# A nanobody against a bacterial acyltransferase

The surface that this nanobody covers on its target, a bacterial acyltransferase, consists of a short exposed strand and the loops around it. It offers a mixture of backbone groups, small hydrophobic patches and charged side chains. All structures and outcomes described here come from computation, and none has been measured in an experiment.

Target sequence: MYYSKDELNEMGIKFGRNVQIHRSVLFFGNNIQIGSDVRIDCYSVITSNEPIVLGNNIHIGAGVHIFGTGGVEINSFCNLSSRCSIFTTSDDYSEGYLTNPTIPDAFKKVSIAPVKLEKQVIVGCGSVIMPGVTLGMGAAVGALSFVNTDIPEFTIVAGTPTRKIGKRNQNRLLEMEEKFNLQKKNQLD

Starting nanobody sequence: QVQLQESGGGLVQAGGSLRLSCAASGRTSSIGAMGWFRQAPGKEREFVAAIRFIGGKTYDADSVKGRFAISRDNAKNTVYLQMNSLKPEDTAVYYCAASRVINRLSEEDVYDYWGQGTQVTVSS

Structure prediction before any mutation:
Amino acid sequence: MYYSKDELNEMGIKFGRNVQIHRSVLFFGNNIQIGSDVRIDCYSVITSNEPIVLGNNIHIGAGVHIFGTGGVEINSFCNLSSRCSIFTTSDDYSEGYLTNPTIPDAFKKVSIAPVKLEKQVIVGCGSVIMPGVTLGMGAAVGALSFVNTDIPEFTIVAGTPTRKIGKRNQNRLLEMEEKFNLQKKNQLD
Amino acid sequence: QVQLQESGGGLVQAGGSLRLSCAASGRTSSIGAMGWFRQAPGKEREFVAAIRFIGGKTYDADSVKGRFAISRDNAKNTVYLQMNSLKPEDTAVYYCAASRVINRLSEEDVYDYWGQGTQVTVSS
């Protein structure tokens, strides 16, 4: 059901302890570094050229698309729910340029920009994150949202495009993370 | 949301050297690249050099290749432009700029944030 450690090594993917990646996950490129306690569910697609870096304690839901040509950093404790998409490239379709990968670069205007999720970010199912966006620590994105701007830390947003709809309880979240880290440290020793 | 502050400009004799600095502050986590542009009196602003934050690749305009070097302090959001073998035609206001993108860095329109500029004057 999951890729074995040997299979991941043969693919050239770097990973830590307790990594579960469903065998249906497709990798295009291998500039990928994964920490520990990471789960990537079925039918997800990960494209790399610039580095894709995942921290620890991360969940990538089913059918998630990480089109990470421009680089993607997902820090610890992030959760990408089912069918989210991250884009790091964008065609300029507003200025009269042609689009899509079947067209030579001479006729297109493509921007490439990385995406970064700080720690403790949750992205609701079906949401889309555009090139160059940073989601601040503890940011939360409601389902079916279009994220084309940076999201401030501990802010809850939703919509197409997103609007602020609330704040996360910052103190409780950081307290729970610290408590988890202490408990985990004791178990490893 | 990103603020850029240039420093290090001034008057220098031809053949001399000068080092420009640009410090970025504010929401700097989404910066993909930083660069330098310059504008001489009566001329359009032109690309000088850029550095990509991921991987550290640098880009130089042909007019300054071999004489100017852009670099970055990895621990800080600060970039430097080392300018050597200065010529009178290098006289310009030098602008620091930052972009979310990591490609097309010689193109002015990909830069989202700009500094106020610093004057460099090269005398004969």

Residues are numbered sequentially along each chain, without an antibody numbering scheme. The target's strand runs from Val110 to Ile112, between Lys109 and a loop holding Ala113 and Pro114. Neighboring loops contribute Glu50 and Pro51, Gly70 and Gly71, Gly132 to Thr134, and Asp150. The binder's CDR3 lies along the strand, CDR2 faces Glu50, and CDR1 approaches Asp150. Each mutant carries one change and is compared with the parent, meaning the best design at that point.

## CDR3 beside the target's Asp150

The first change is Arg100Leu, in CDR3. The binder's Arg100 forms a salt bridge with the target's Asp150 and a hydrogen bond to the backbone of Gly132. The mutant underperforms in silico, and it cannot be placed on the target with confidence. Leucine has neither a charge nor a side-chain hydrogen-bond donor, so the likely cost is the loss of these polar links.

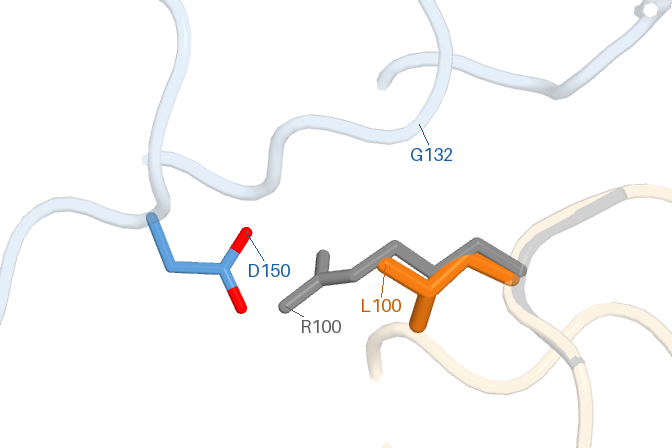
Arg100Leu, laid onto the parent's pose near Gly132 and Asp150, with the old side chain gray, the new one orange and the target's residues blue. In every panel, a dashed line is a polar contact in that particular model; the description keeps to bonds found in a majority of the models.

Arg100Asp puts a short acidic side chain in place of the same arginine, the partner of the target's Gly132 and Asp150. Predicted affinity is lower, and again no reliable pose emerges. Aspartate may be repelled by Asp150, but since neutral leucine also loses ground, the simpler inference is that the site needs the reach and positive charge of arginine.

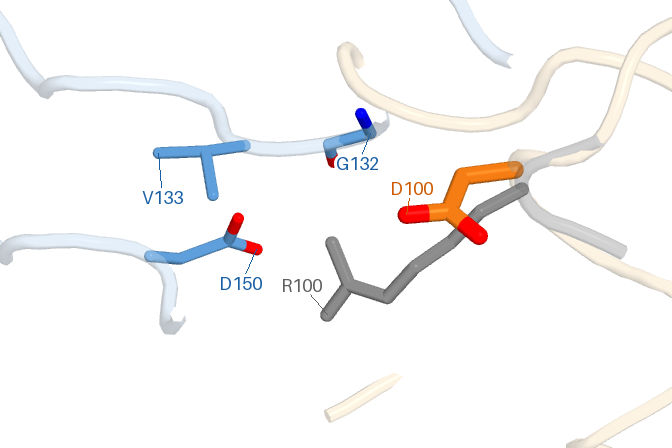
Arg100Asp, superimposed on the parent's pose, with the target's Gly132, Val133 and Asp150.

## CDR3 along the exposed strand

Arg104Thr shortens a binder residue that lies against the target's Lys109, despite their like charges, and hydrogen-bonds to Ser111. The change is predicted to be harmful, and the binder's position becomes uncertain. Removing a positive charge beside a lysine ought to relieve repulsion, but threonine is probably too short to keep the packing and hydrogen bonding that arginine supplies.

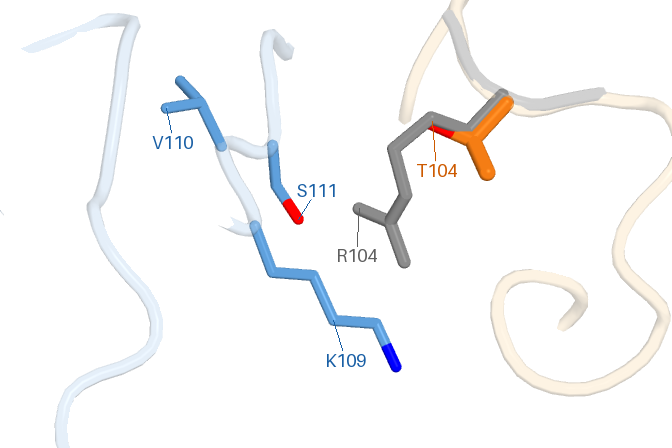
Arg104Thr, overlaid on the parent's pose, beside the target's Lys109, Val110 and Ser111.

Val101Leu lengthens a hydrophobic side chain in CDR3 that rests on the target's Ile112. This mutant outperforms the starting design in silico and becomes the parent. The leucine now lies against Ser111, while in CDR2 the binder's Ile54 loses its contact with the target's Pro114. Leucine reaches farther than valine and branches farther from the backbone, which may let it fit the strand more closely, although the contacts alone do not explain the gain.

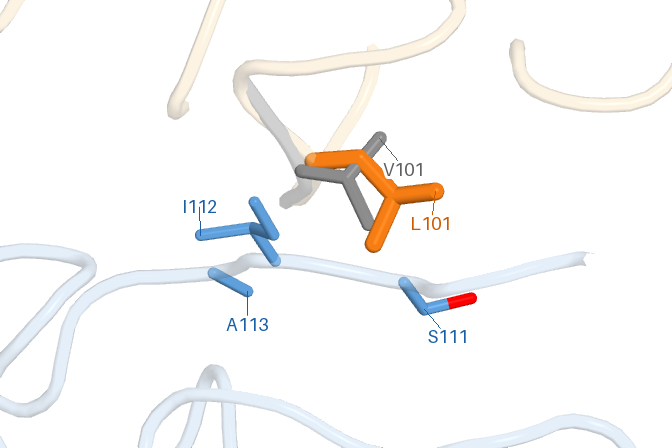
Val101Leu beside the target's Ser111, Ile112 and Ala113.

Next comes Ile102Arg. The binder's Ile102 nestles against the target's Gly70 and Ile112, and its main chain hydrogen-bonds to the main chain of Ile112. Predicted affinity is far lower, and the modelled complex has no dependable arrangement. A long, charged side chain probably cannot be accommodated in this compact, largely nonpolar spot. Arginine could in principle make the same backbone bond, but only if its side chain lets the main chains approach.

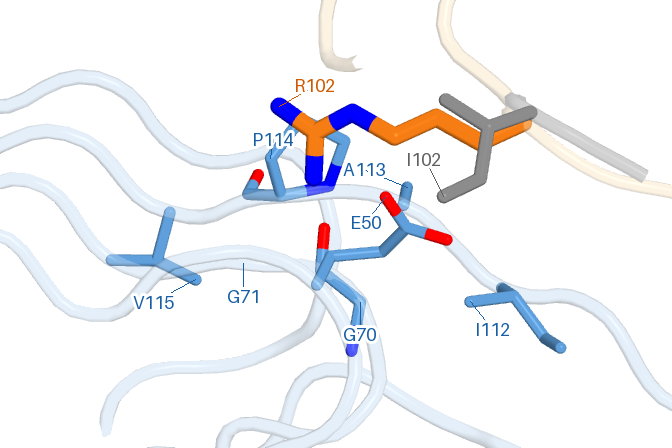
Ile102Arg, laid onto the parent's pose, among the target's Glu50, Gly70, Gly71 and Ile112 to Val115.

Asn103Leu exchanges an amide for a hydrocarbon of similar size. In the parent, Asn103 hydrogen-bonds to the backbone of the target's Val110 and Ile112 and sits against Ser111 and Ile112. The mutant underperforms by a wide margin in silico, with no trustworthy pose. An asparagine amide can both donate and accept hydrogen bonds, which suits the edge of a strand. Leucine would probably cover those backbone groups without satisfying them.

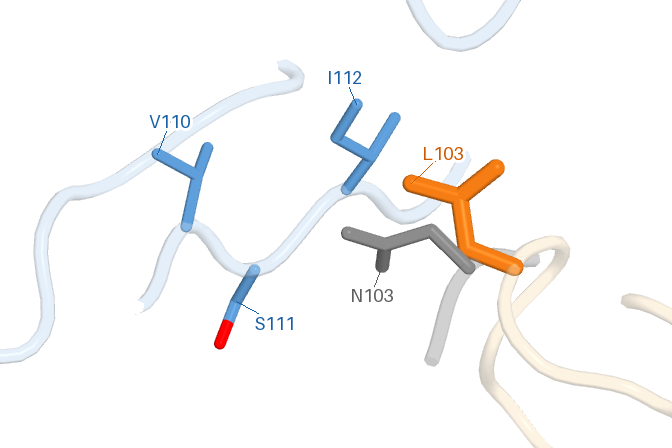
Asn103Leu at the target's Val110, Ser111 and Ile112.

Asn103Thr places a hydroxyl where the asparagine meets the backbone of the target's Val110 and Ile112. This change is predicted to be very harmful as well, and it leaves the docking unresolved. Taken with the leucine mutant, it suggests that neither similar size nor polarity alone is enough. The strand seems to require the length and geometry of the amide.

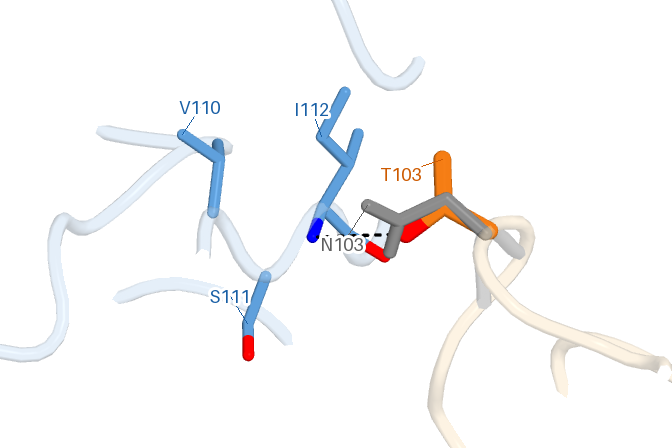
Asn103Thr, shown with the target's strand from Val110 to Ile112.

Arg104Gln returns to the binder's arginine that contacts the target's Lys109 and Ser111, this time with a neutral, fairly long polar side chain. Predicted affinity falls far below the parent's, and no convincing pose is found. Threonine and glutamine both remove the like-charge pairing, yet neither helps. Arginine's full length and its guanidinium group appear to be worth more than any repulsion costs.

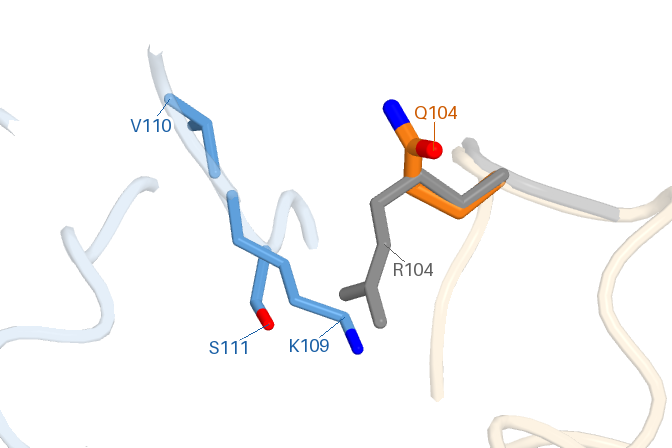
Arg104Gln, superimposed on the parent's pose, near the target's Lys109, Val110 and Ser111.

Leu101Phe puts an aromatic ring in place of the binder's leucine that rests on the target's Ser111. In silico the mutant underperforms badly, and its placement is uncertain. The series of valine, leucine and phenylalanine points to a size optimum: leucine seems to fill the available room, whereas a broad, rigid ring may push CDR3 away from the strand.

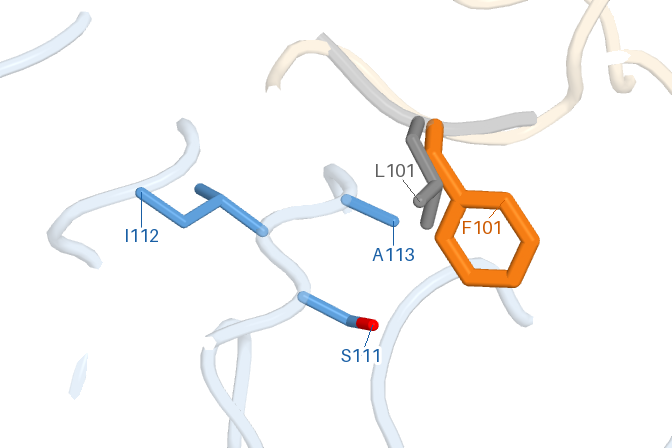
Leu101Phe, overlaid on the parent's pose, with the target's Ser111, Ile112 and Ala113.

## CDR1 at the rim

Ser30Leu alters CDR1. The binder's Ser30 hydrogen-bonds to the target's Asp150 in the starting design, but in the current parent it only grazes Thr134 and Asp150. The change is predicted to be harmful. Leucine makes just a glancing contact with Asp150 and gains no real packing. A small polar residue probably suits this acidic rim better, though such faint contacts give little evidence of the cause.

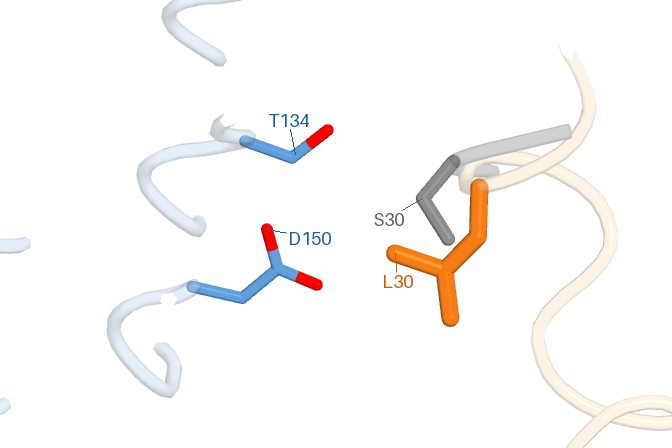
Ser30Leu near the target's Thr134 and Asp150.

## CDR2 facing the target's Glu50

Arg52Ile replaces the CDR2 arginine that forms a salt bridge with the target's Glu50. Predicted affinity is far higher, and this mutant, which retains Leu101, becomes the parent. Ile52 lies against Glu50, and the binder's Lys57 takes over the salt bridge. The binder's Ile54 also gains contact with the target's Gly71 and recovers its contact with Pro114.

A plausible reading is that the compact isoleucine lets CDR2 settle closer to the surface while lysine supplies the countercharge. Giving up a salt bridge can pay when a neighbor is able to replace it and the surrounding packing improves.

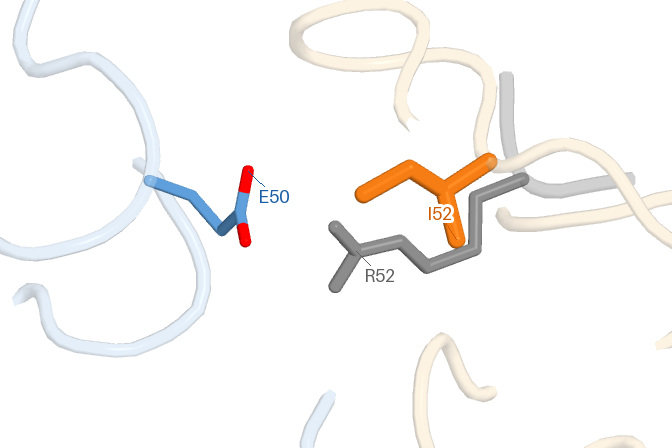
Arg52Ile beside the target's Glu50.

Ile54Leu moves the branch point of a CDR2 side chain that contacts the target's Pro51, Gly71 and Pro114. The change is predicted to be harmless but brings no clear benefit, so the parent keeps Ile54. Leucine holds on to Pro51 and Gly71 and touches Glu73 instead of Pro114. Meanwhile, packing against the target's Glu50 passes from the binder's Ile52 to its Ile102. These exchanges appear to balance, suggesting a patch that accepts either aliphatic shape.

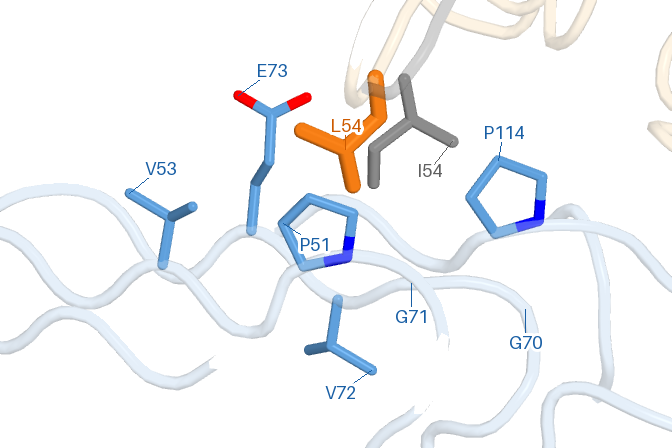
Ile54Leu among the target's Pro51, Val53, Gly70 to Glu73 and Pro114.

## CDR3 away from the contact surface

Glu108Pro affects a CDR3 residue that has no persistent contact with the target. Predicted affinity is essentially unchanged, and the change is not carried forward. Proline makes no lasting contact either. It removes a charge and restricts the backbone, but this part of the loop apparently tolerates both.

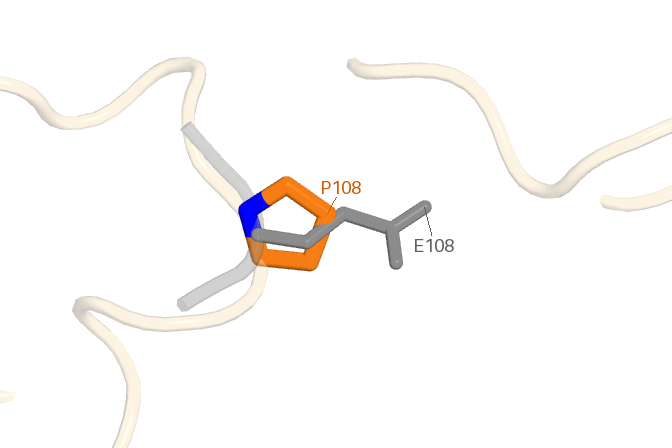
Glu108Pro, with no target residue near enough to be drawn.

## The CDR2 turn and its flank

Lys57Leu substitutes a hydrophobic side chain for the binder's lysine that now pairs with the target's Glu50. The mutant underperforms the parent in silico. Leucine only brushes the glutamate and cannot form a salt bridge. With Arg52 already gone, Glu50 is left without its positive partner, which likely explains the loss and supports the idea that Lys57 compensates for the arginine.

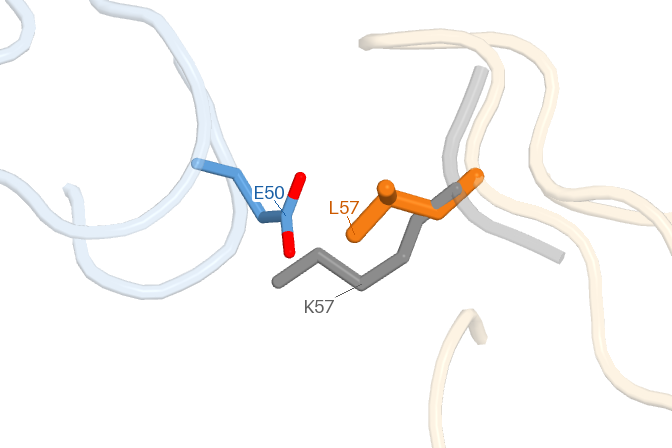
Lys57Leu next to the target's Glu50.

Gly55Pro changes a CDR2 glycine that lightly touches the target's Glu50 and Pro51. It is predicted to be strongly harmful. Proline itself only skims Glu50, but its neighbors lose their grip: Ile52 no longer rests on Glu50, and Ile54 leaves Gly71 and Pro114. Glycine can adopt backbone angles that proline cannot, so the change probably distorts the turn that presents both isoleucines. A residue can thus matter greatly while making little contact of its own.

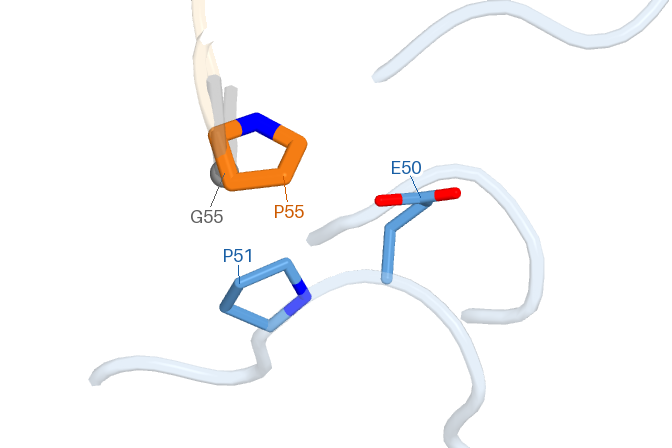
Gly55Pro near the target's Glu50 and Pro51.

## The base of CDR3

Ser99Thr adds a methyl group to a binder residue that makes no consistent contact with the target. The mutant performs about as well as the parent in silico, and Ser99 is retained. Threonine also stays clear of the target, although the binder's Ile102 picks up a contact with Glu50. This conservative change seems to adjust the loop too little to matter.

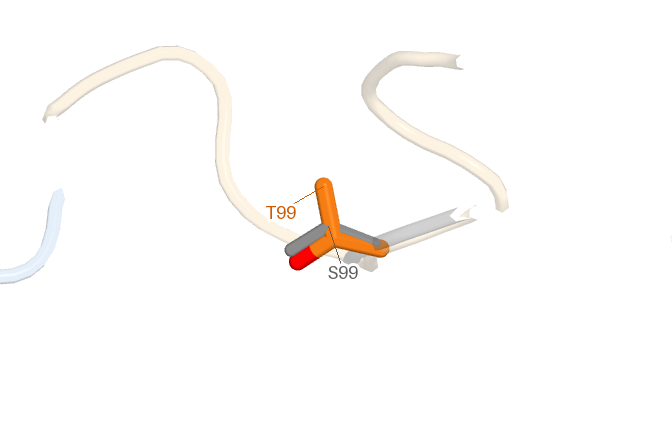
Ser99Thr, shown without target residues because none lies close enough.

## What the surface asks of a binder

The best design overall combines Val101Leu and Arg52Ile. It far outperforms the starting nanobody in silico, although its interface is predicted with only moderate confidence.

Final nanobody sequence: QVQLQESGGGLVQAGGSLRLSCAASGRTSSIGAMGWFRQAPGKEREFVAAIIFIGGKTYDADSVKGRFAISRDNAKNTVYLQMNSLKPEDTAVYYCAASRLINRLSEEDVYDYWGQGTQVTVSS

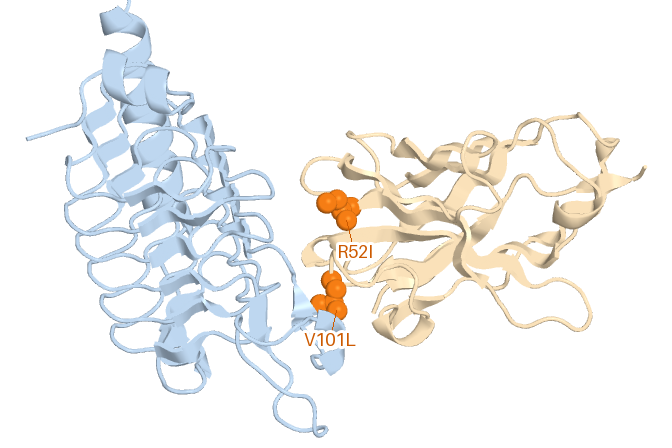
The final complex, with the target pale blue, the binder pale orange and the changed side chains, Ile52 and Leu101, as orange spheres.

The predictions favor a CDR3 that fits the target's exposed strand closely. The binder's Ile102 supplies compact hydrophobic packing and a main-chain bond to Ile112, Asn103 offers an amide to the backbone of Val110 and Ile112, and position 101 does best with a medium-sized aliphatic residue against Ser111. Arginine is preferred on both sides: at position 100 for Asp150 and Gly132, and at position 104, where it lies along Lys109 and, in the final design, bonds to the backbone of Val110. The binder's Asp109 also pairs with the target's Lys109, though no mutant tests it.

In CDR2, the predictions favor isoleucine at position 52 with Lys57 as the countercharge for Glu50, isoleucine or leucine at position 54 over Pro51 and Gly71, and glycine at position 55. Positions 99 and 108 tolerate the changes tried, without gain. The changes to avoid are a bulky ring at 101, a long charged side chain at 102, loss of the amide at 103, loss of the positive residues at 57, 100 or 104, proline in the CDR2 turn, and leucine in place of Ser30 at the acidic rim.